Mutating a nanobody against a Chlorobiaceae phosphatase

The target is serine/threonine-protein phosphatase 1 from Chlorobiaceae: MTTDNPPIQAQQRIIAIGDIHGCPHTLDALLRKISPQQEDLLVFLGDYIDRGPSTRETIDRLIELRDTMQCCFIMGNHEQMLIDSLERADPSVWLDNGGTATLASYNLEDPSQIPARHLDFIRSCSYFHETPEFIFVHGGLDPEMTVRDNLAFLQPQAYCWMRRHLEPQFLQQSSKRWEKTVVCAHTPTEEVILHERLISIDTGCVYTNRIGLGKLTAVVLPERHILQEKNLDIESA

The starting binder is a nanobody (VHH): QLQLVESGGGLVQAGGSMRLSCAASRNDDYNLEGWHRQAPGKQRELVAKINKDGAYYADSVKGRFTISRDNTKNTVYLQMNSLKVEDTAVYYCAAYLVFGSEEYWGQGTQVTVSS

Structure prediction before any mutation:
């Protein structure tokens, strides 16, 4: 004689954070604004390394958060490029994409000498994280396929690089086939995108010299509340 | 520089068959390869995609079209059977690379299906 109704559980508060690119002081300031609680899930959307001044400190900080909070770390294309550089013993693509800043932050010339603890952290990142309402990826998903079909059909590395979903035809019409909301970063925009099926929050933290960028953005879910911090790691000229 | 070259288009009667080919100038860092088409006055639409694990088809072509790949020739094929007048379009080959954010597109090949 038990009820057939499934149990209703309170939704976990989820906080997604965009591309940090070696800016740990900006991250710290944003986290103070967020004031995360122990029961919150922090979802970091990738691109922790490269371009900014302090990759080493950023990775140390993220490891500390992993050890003290509920966290999910999404694989960014910059993390993938570093891993590929190590596996191929050829860092040229990674270095052309900002990897020299990462090496400088470790005072290294050879990425194989990055501390194992940091390389293990980077290798442990996930290509996606899924909840009933949201899927978190670094770049995005193919808008012409359902979320389920993307996960079944695309190589996961594609999620790190995807930009097709930002083409005008997919932003301005209900042509996205996604059955749940994709939360992503990777492509800097001056304003966040908050649409029914797309949340895109890369506001170009590391790009302090580009008009409208230079901010680190978090979104609080399910409420879709935006918090931002201007860059505190790179001096303005 | 990746280049994609389509071939095999032309005129065919309804109910007929045609095979399109897409040769790539170099191999192997693609996440996804496929075919799209654009009919006059319409937006470009997905026809089929292929990766190492299988193929994906638009509903309008399921059961009639087959995508396949010959890795030794770096070529993707689209076998089109039971063609209908509404299949008339320019067909574009595409590849999405693992590195970078770019998609590469061929110049397109015309398929015209006459009744």
């Amino acid at each position: 004689m038990t009820t057939d109704n499934p149990p209703i559980q309170a939704q976990q508060r989820i906080i997604a954070i965009g591309d940090i690119h070696g800016c740990p002081h900006t991250l710290d300031a944003l986290l103070r604004k967020i004031s995360p609680q122990q029961e919150d899930l922090l979802v970091f959307l990738g691109d922790y390394i490269d371009r900014g001044p302090s990759t080493r400190e950023t990775i140390d900080r993220l490891i500390e958060l992993r050890d003290t909070m509920q966290c999910c770390f999404i694989m960014g294309n910059h993390e993938q490029m570093l891993i590929d550089s190590l596996e191929r013993a050829d860092p040229s693509v990674w270095l052309d994409n900002g990897g020299t800043a990462t090496l400088a932050s470790y005072n290294l010339e050879d990425p194989s000498q990055i501390p194992a603890r940091h390389l293990d952290f980077i290798r442990s990142c996930s290509y996606f994280h899924e909840t009933p309402e949201f899927i978190f990826v670094h770049g995005g998903l193919d808008p012409e396929m359902t979320v389920r079909d993307n996960l079944a059909f695309l190589q996961p590395q594609a999620y790190c690089w995807m930009r097709r979903h930002l083409e005008p035809q997919f932003l301005q019409q209900s042509s996205k086939r996604w059955e749940k909301t994709v939360v992503c970063a990777h492509t800097p925009t001056e304003e966040v995108i908050l649409h029914e099926r797309l949340i895109s929050i890369d506001t170009g933290c590391v790009y302090t010299n580009r008009i409208g960028l230079g901010k680190l953005t978090a979104v609080v879910l399910p409420e879709r509340h935006i918090l931002q911090e201007k860059n505190l790691d790179i001096e303005s000229a | 520089q990746l280049q994609l070259v389509e071939s095999g288009g032309g005129l065919v009667q309804a109910g007929g068959s045609m095979r399109l080919s897409c040769a790539a100038s170099r191999n192997d860092d693609y996440n996804l390869e496929g075919w799209h088409r654009q009919a006059p006055g319409k937006q470009r639409e997905l026809v089929a995609k292929i990766n190492k694990d299988g193929a994906y088809y638009a509903d309008s072509v399921k059961g009639r079209f087959t995508i396949s790949r010959d890795n030794t020739k770096n070529t993707v094929y689209l076998q089109m059977n039971s063609l209908k007048v509404e299949d008339t379009a320019v067909y574009y080959c595409a590849a999405y690379l693992v590195f970078g954010s770019e998609e590469y597109w061929g110049q397109g090949t015309q398929v015209t299906v006459s009744s």

Residues are numbered sequentially along each chain, not by an antibody scheme. All structures and outcomes here are computed predictions, and none comes from an assay.

The site is a stretch of target helices and loops where hydrophobic Met145, Phe153 and Trp161 lie among acidic Asp142, Glu144, Asp149 and Glu167. In the starting binder's CDR2, Lys49, Asn51 and Tyr56 gather around target Phe153, and Lys49 forms a salt bridge with target Asp142. CDR3 reaches target Gln157, Ala158, Trp161 and Arg164, while the framework meets target Glu144. Each round mutates the template, meaning the best design so far, and is judged against it.

1. Ser101 to Asp, in CDR3, gives predicted binding that trails the template's. The serine only grazes target Trp161 and Arg163, and with aspartate the binder has no reliable modelled position. An added negative charge may be unwelcome near target Glu167, though there is no dependable structure to confirm this. Ser101 stays.

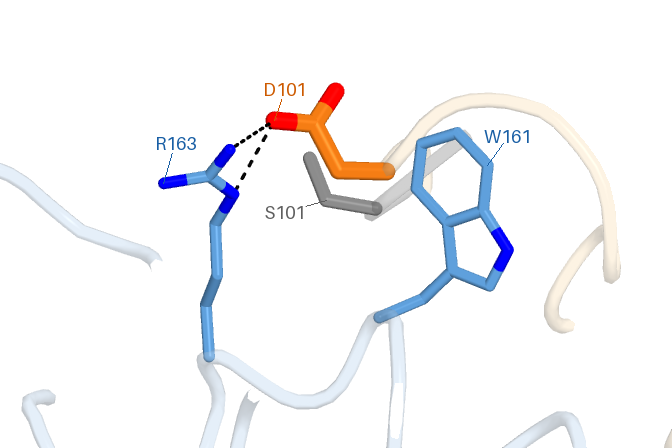
Ser101 to Asp beside target Trp161 and Arg163, with the old side chain gray, the new one orange and target residues blue. These views use one predicted model apiece and draw its polar contacts as dashes; the text follows the consensus of the predictions, so the two can differ.

2. Asp53 to Arg, in CDR2, seems to enhance predicted affinity greatly. The aspartate has no stable partner, whereas arginine lies against target Leu154 and Gln155 and hydrogen-bonds to the Leu154 backbone. Elsewhere, binder Lys49 gains a salt bridge to target Glu144 and binder Tyr96 a hydrogen bond to the target Arg163 backbone, although some other contacts lapse. Both the longer reach and the removal of an acid facing an acidic site plausibly help. This variant becomes the template.

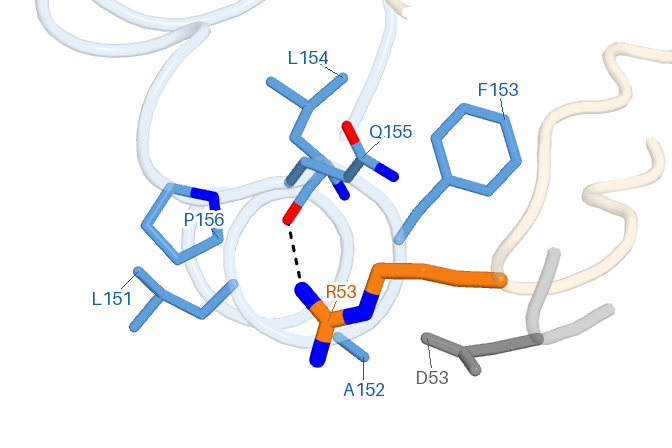
Asp53 to Arg beside the target stretch from Leu151 to Pro156.

3. The binder is changed by Tyr96 to Phe, in CDR3, and what follows for predicted binding is impairment. The ring still rests on target Met162 and Arg164, but the hydrogen bond to the target Arg163 backbone goes with the hydroxyl. Binder Tyr30 also leaves target Gln155. The hydroxyl appears useful while the ring sits in this spot, and Tyr96 stays.

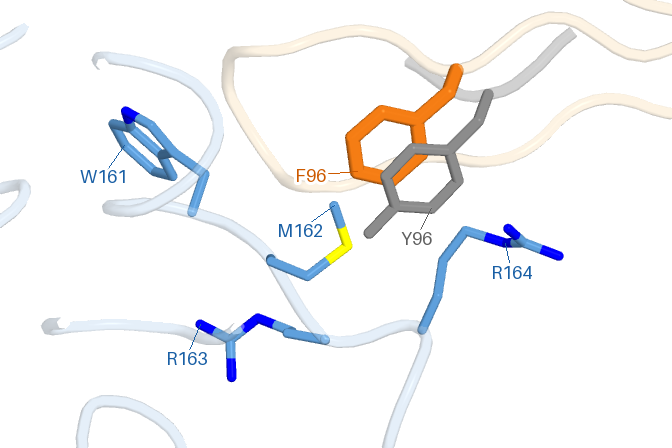
Tyr96 to Phe with target Trp161, Met162, Arg163 and Arg164.

4. This mutant combines Leu32 to Val in CDR1, Lys52 to Gln in CDR2 and Phe99 to Asp in CDR3; computed target binding is diminished. Binder position 32 shifts from target Leu154 to Phe153, position 52 loses a glancing contact with target Gln155, and position 99 still meets target Trp161, now with a carboxylate in place of a ring. Binder Tyr96 also loses its hold on target Met162 and Arg163. Reduced hydrophobic surface and a more negative charge are both possible causes, but no single mutation can be blamed. None is kept.

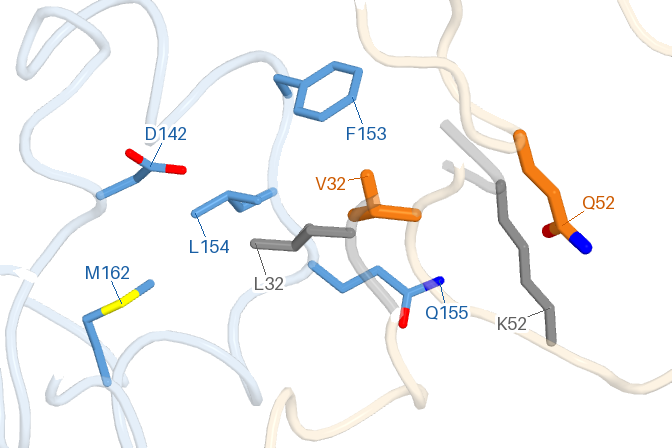
Leu32 to Val and Lys52 to Gln with target Asp142, Phe153, Leu154, Gln155 and Met162.

5. In the Ile50 to Met variant, the modelled interaction with the target is weakened. Either side chain at this CDR2 position only brushes target Phe153, so the contacts do not explain the loss. Ile50 stays.

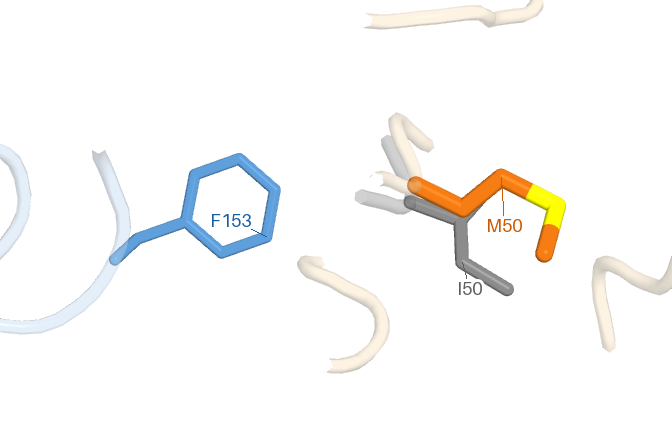
Ile50 to Met near target Phe153.

6. As for Leu32 to Trp, Asn51 to Ile and Arg53 to Asp together, the binder is predicted to end up binding far worse. In the template these residues engage target Phe153 and Leu154, with Asn51 and Arg53 hydrogen-bonding to the target backbone. The variant cannot be placed with confidence. An isoleucine side chain cannot make asparagine's bond, aspartate reverses round 2, and tryptophan may crowd the interface, but their shares cannot be separated. The template stands.

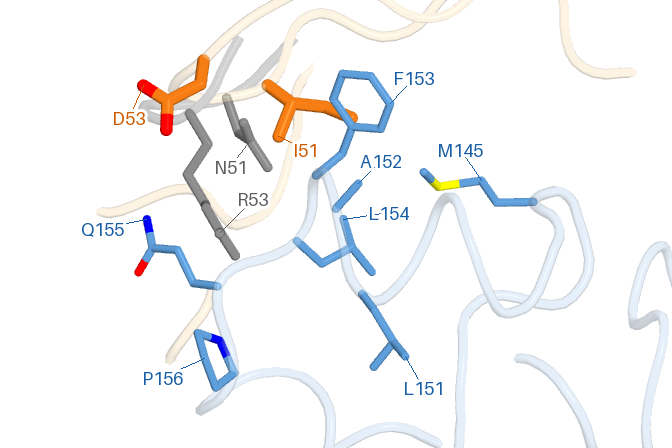
Arg53 to Asp and Asn51 to Ile with target Met145 and Leu151 through Pro156.

7. With Gly54 to Ile, in CDR2, predicted binding falls far behind the template's. Glycine hardly reaches target Phe153, and isoleucine does settle against it. However, neighbouring binder Arg53 loses its hydrogen bond and its packing at target Leu154 and Gln155. A branched side chain probably distorts a turn suited to glycine, so the new contact costs more than it brings. Gly54 stays.

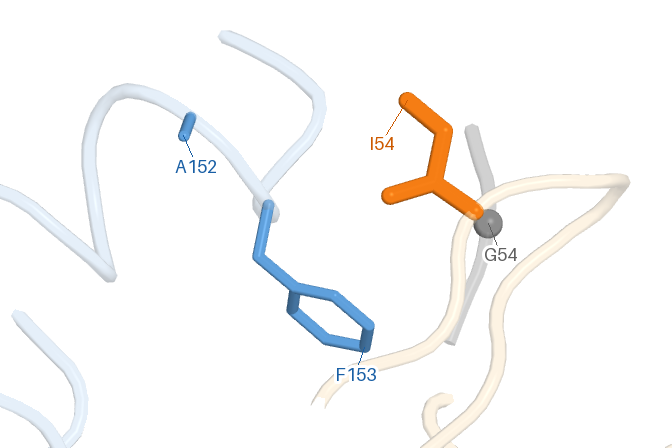
Gly54 to Ile beside target Ala152 and Phe153.

8. Tyr56 to Gln, in CDR2, seems to diminish computed affinity sharply. Tyrosine spreads across target Met145, Asp149 and Phe153, while the glutamine variant yields no trustworthy arrangement of the complex. A flexible polar chain is presumably a poor substitute for a broad ring on this largely hydrophobic patch. Tyr56 stays.

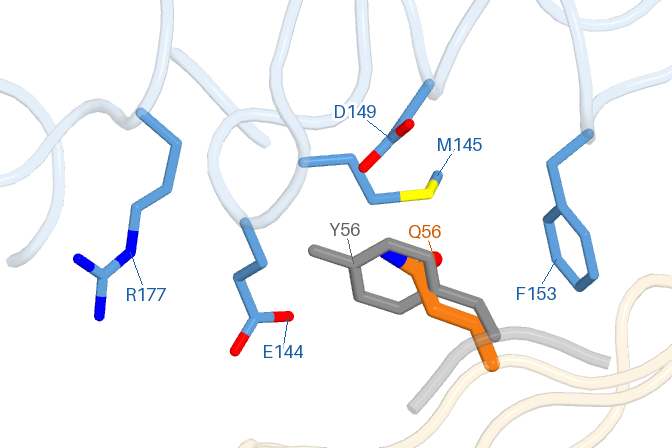
Tyr56 to Gln with target Glu144, Met145, Asp149, Phe153 and Arg177.

9. The binder is changed by Gly100 to Thr, in CDR3, and the predicted result is enhanced binding. Neither residue holds a lasting contact with the target. Nearby, binder Val98 gains packing against target Met162, while binder Tyr96 gives up its bond to the target Arg163 backbone. The benefit looks indirect, perhaps because threonine restricts the loop's shape. This variant becomes the template.

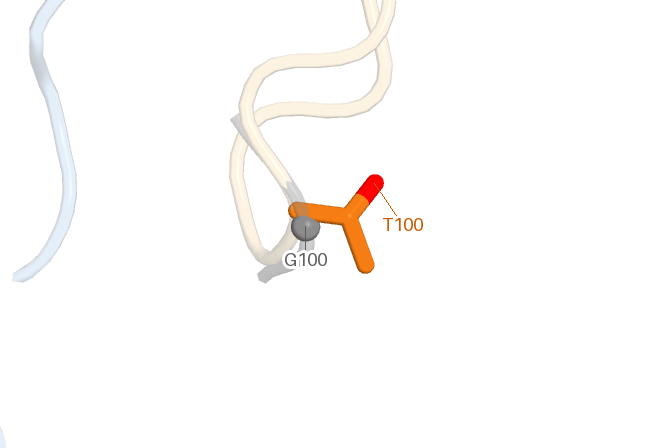
Gly100 to Thr, with no target residue close enough to be drawn.

10. In the Ser101 to Gly mutant, expected target binding is preserved. Serine skims target Trp161 and Arg163, and glycine merely skims target Glu167. Binder Tyr96 regains its bond to target Arg163 as binder Val98 leaves target Met162, changes that may cancel. With no clear gain, the template keeps serine.

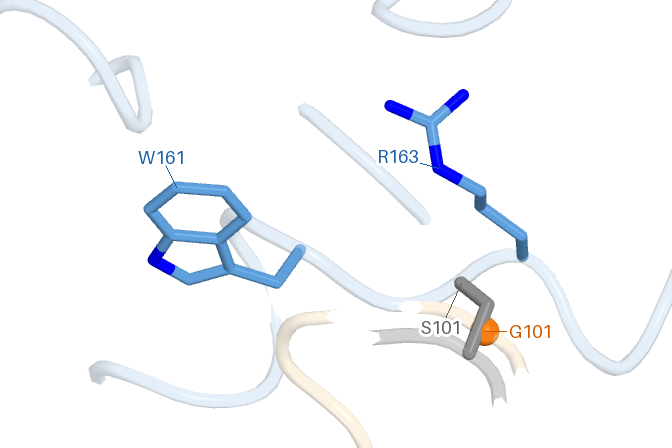
Ser101 to Gly near target Trp161 and Arg163.

11. In the Arg53 to Trp variant, the modelled interaction stays about as strong. Tryptophan retains the packing against target Gln155 but loses arginine's contact with target Leu154, hydrogen bond included. This refines round 2: a large side chain in place of the acid may matter more than a positive charge or that particular bond. Arg53 stays.

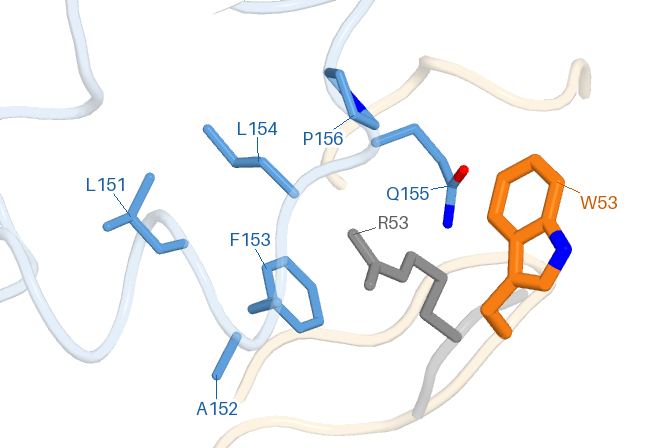
Arg53 to Trp beside target Leu151 through Pro156.

12. As for Tyr96 to Asp, the binder ends up with far worse predicted binding. In the current template, tyrosine leans on target Arg164 and hydrogen-bonds to its backbone. Aspartate finds no steady partner, despite that arginine's opposite charge. Binder Val98 also loses target Ala158 and Met162, and binder Lys49 its salt bridge to target Glu144. The ring's bulk probably supports the surrounding interface, and the mutation is dropped.

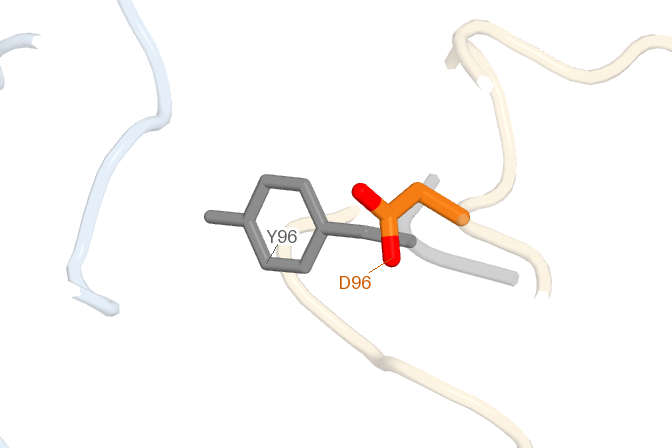
Tyr96 to Asp, with the old binder laid onto the new pose and no target residue near enough to be drawn.

13. With Asn31 to Ile, Arg53 to Asp and Tyr96 to Phe, computed binding trails the template's by a wide margin. Binder position 31, in CDR1, has no stable contact before or after. Asp53 gives up target Leu154 and only grazes Gln155, while Phe96 comes away from target Arg164. Rounds 2 and 3 make these last two mutations plausible causes, though this round isolates neither. The template is unchanged.

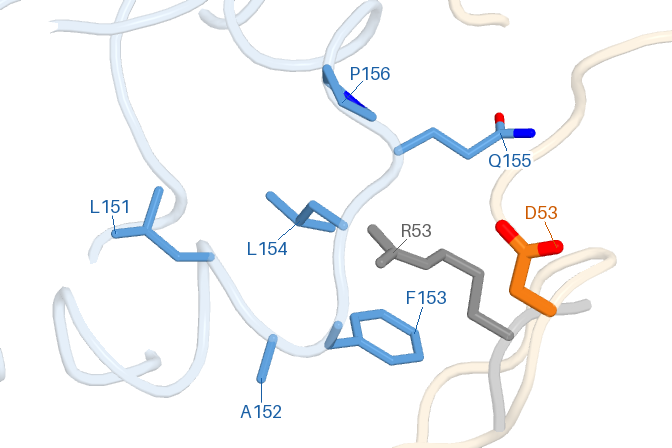
Arg53 to Asp beside target Leu151 through Pro156.

14. Glu33 to Asp, Tyr96 to Phe and Ser101 to Gly together seem to enhance predicted affinity. Binder position 33, in CDR1, has no steady contact either way, and Gly101 only brushes target Trp161. The ring at binder position 96 moves from target Arg164 to Ala158 and Trp161, a nonpolar setting that may explain why the hydroxyl is dispensable here, unlike in round 3. The framework shifts too: binder Gln43 meets target Gln169, and the backbone of binder Leu46 bonds to target Glu144, which loses its links to binder His36 and Lys49. The gain belongs to the combination, and all three mutations are kept.

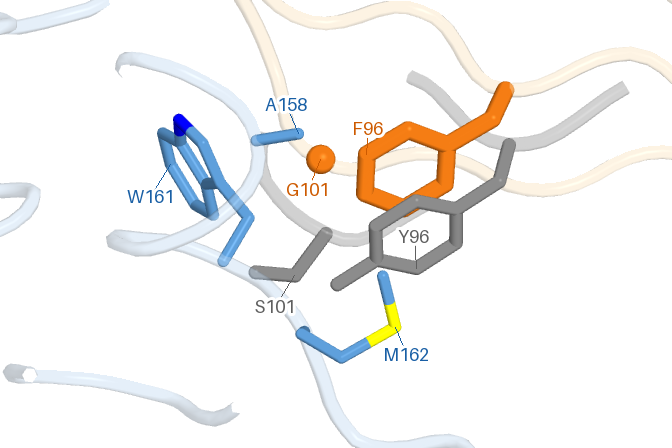
Tyr96 to Phe and Ser101 to Gly with target Ala158, Trp161 and Met162, the old binder laid onto the new pose.

The best design overall carries Glu33 to Asp, Asp53 to Arg, Tyr96 to Phe, Gly100 to Thr and Ser101 to Gly. Its interface is modelled with confidence, and it is predicted to bind far better than the start.

Its sequence is: QLQLVESGGGLVQAGGSMRLSCAASRNDDYNLDGWHRQAPGKQRELVAKINKRGAYYADSVKGRFTISRDNTKNTVYLQMNSLKVEDTAVYYCAAFLVFTGEEYWGQGTQVTVSS

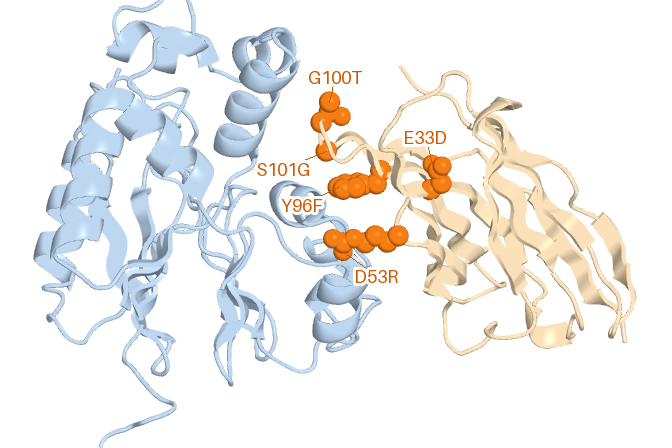
The whole final complex, with the target pale blue, the binder pale orange and side chains that differ from the start as orange spheres.

Against this target, the predictions favor a CDR2 built around target Phe153. Binder Lys49 pairs with target Asp142 and binder Asn51 bonds to the target backbone, though neither is tested alone. Single mutations support a large residue such as arginine or tryptophan at binder position 53, glycine at 54, tyrosine at 56 and isoleucine at 50.

In CDR3, they favor threonine at 100 and an aromatic ring at 96: tyrosine when it faces target Arg164, or phenylalanine against target Ala158 and Trp161 when accompanied by binder Asp33 and Gly101. Binder Val98 and Glu103 add packing and a salt bridge, and the framework holds target Glu144. The changes the predictions most clearly discourage are aspartate at binder positions 53, 96 or 101, a bulky branched residue at 54, and loss of the ring at 56.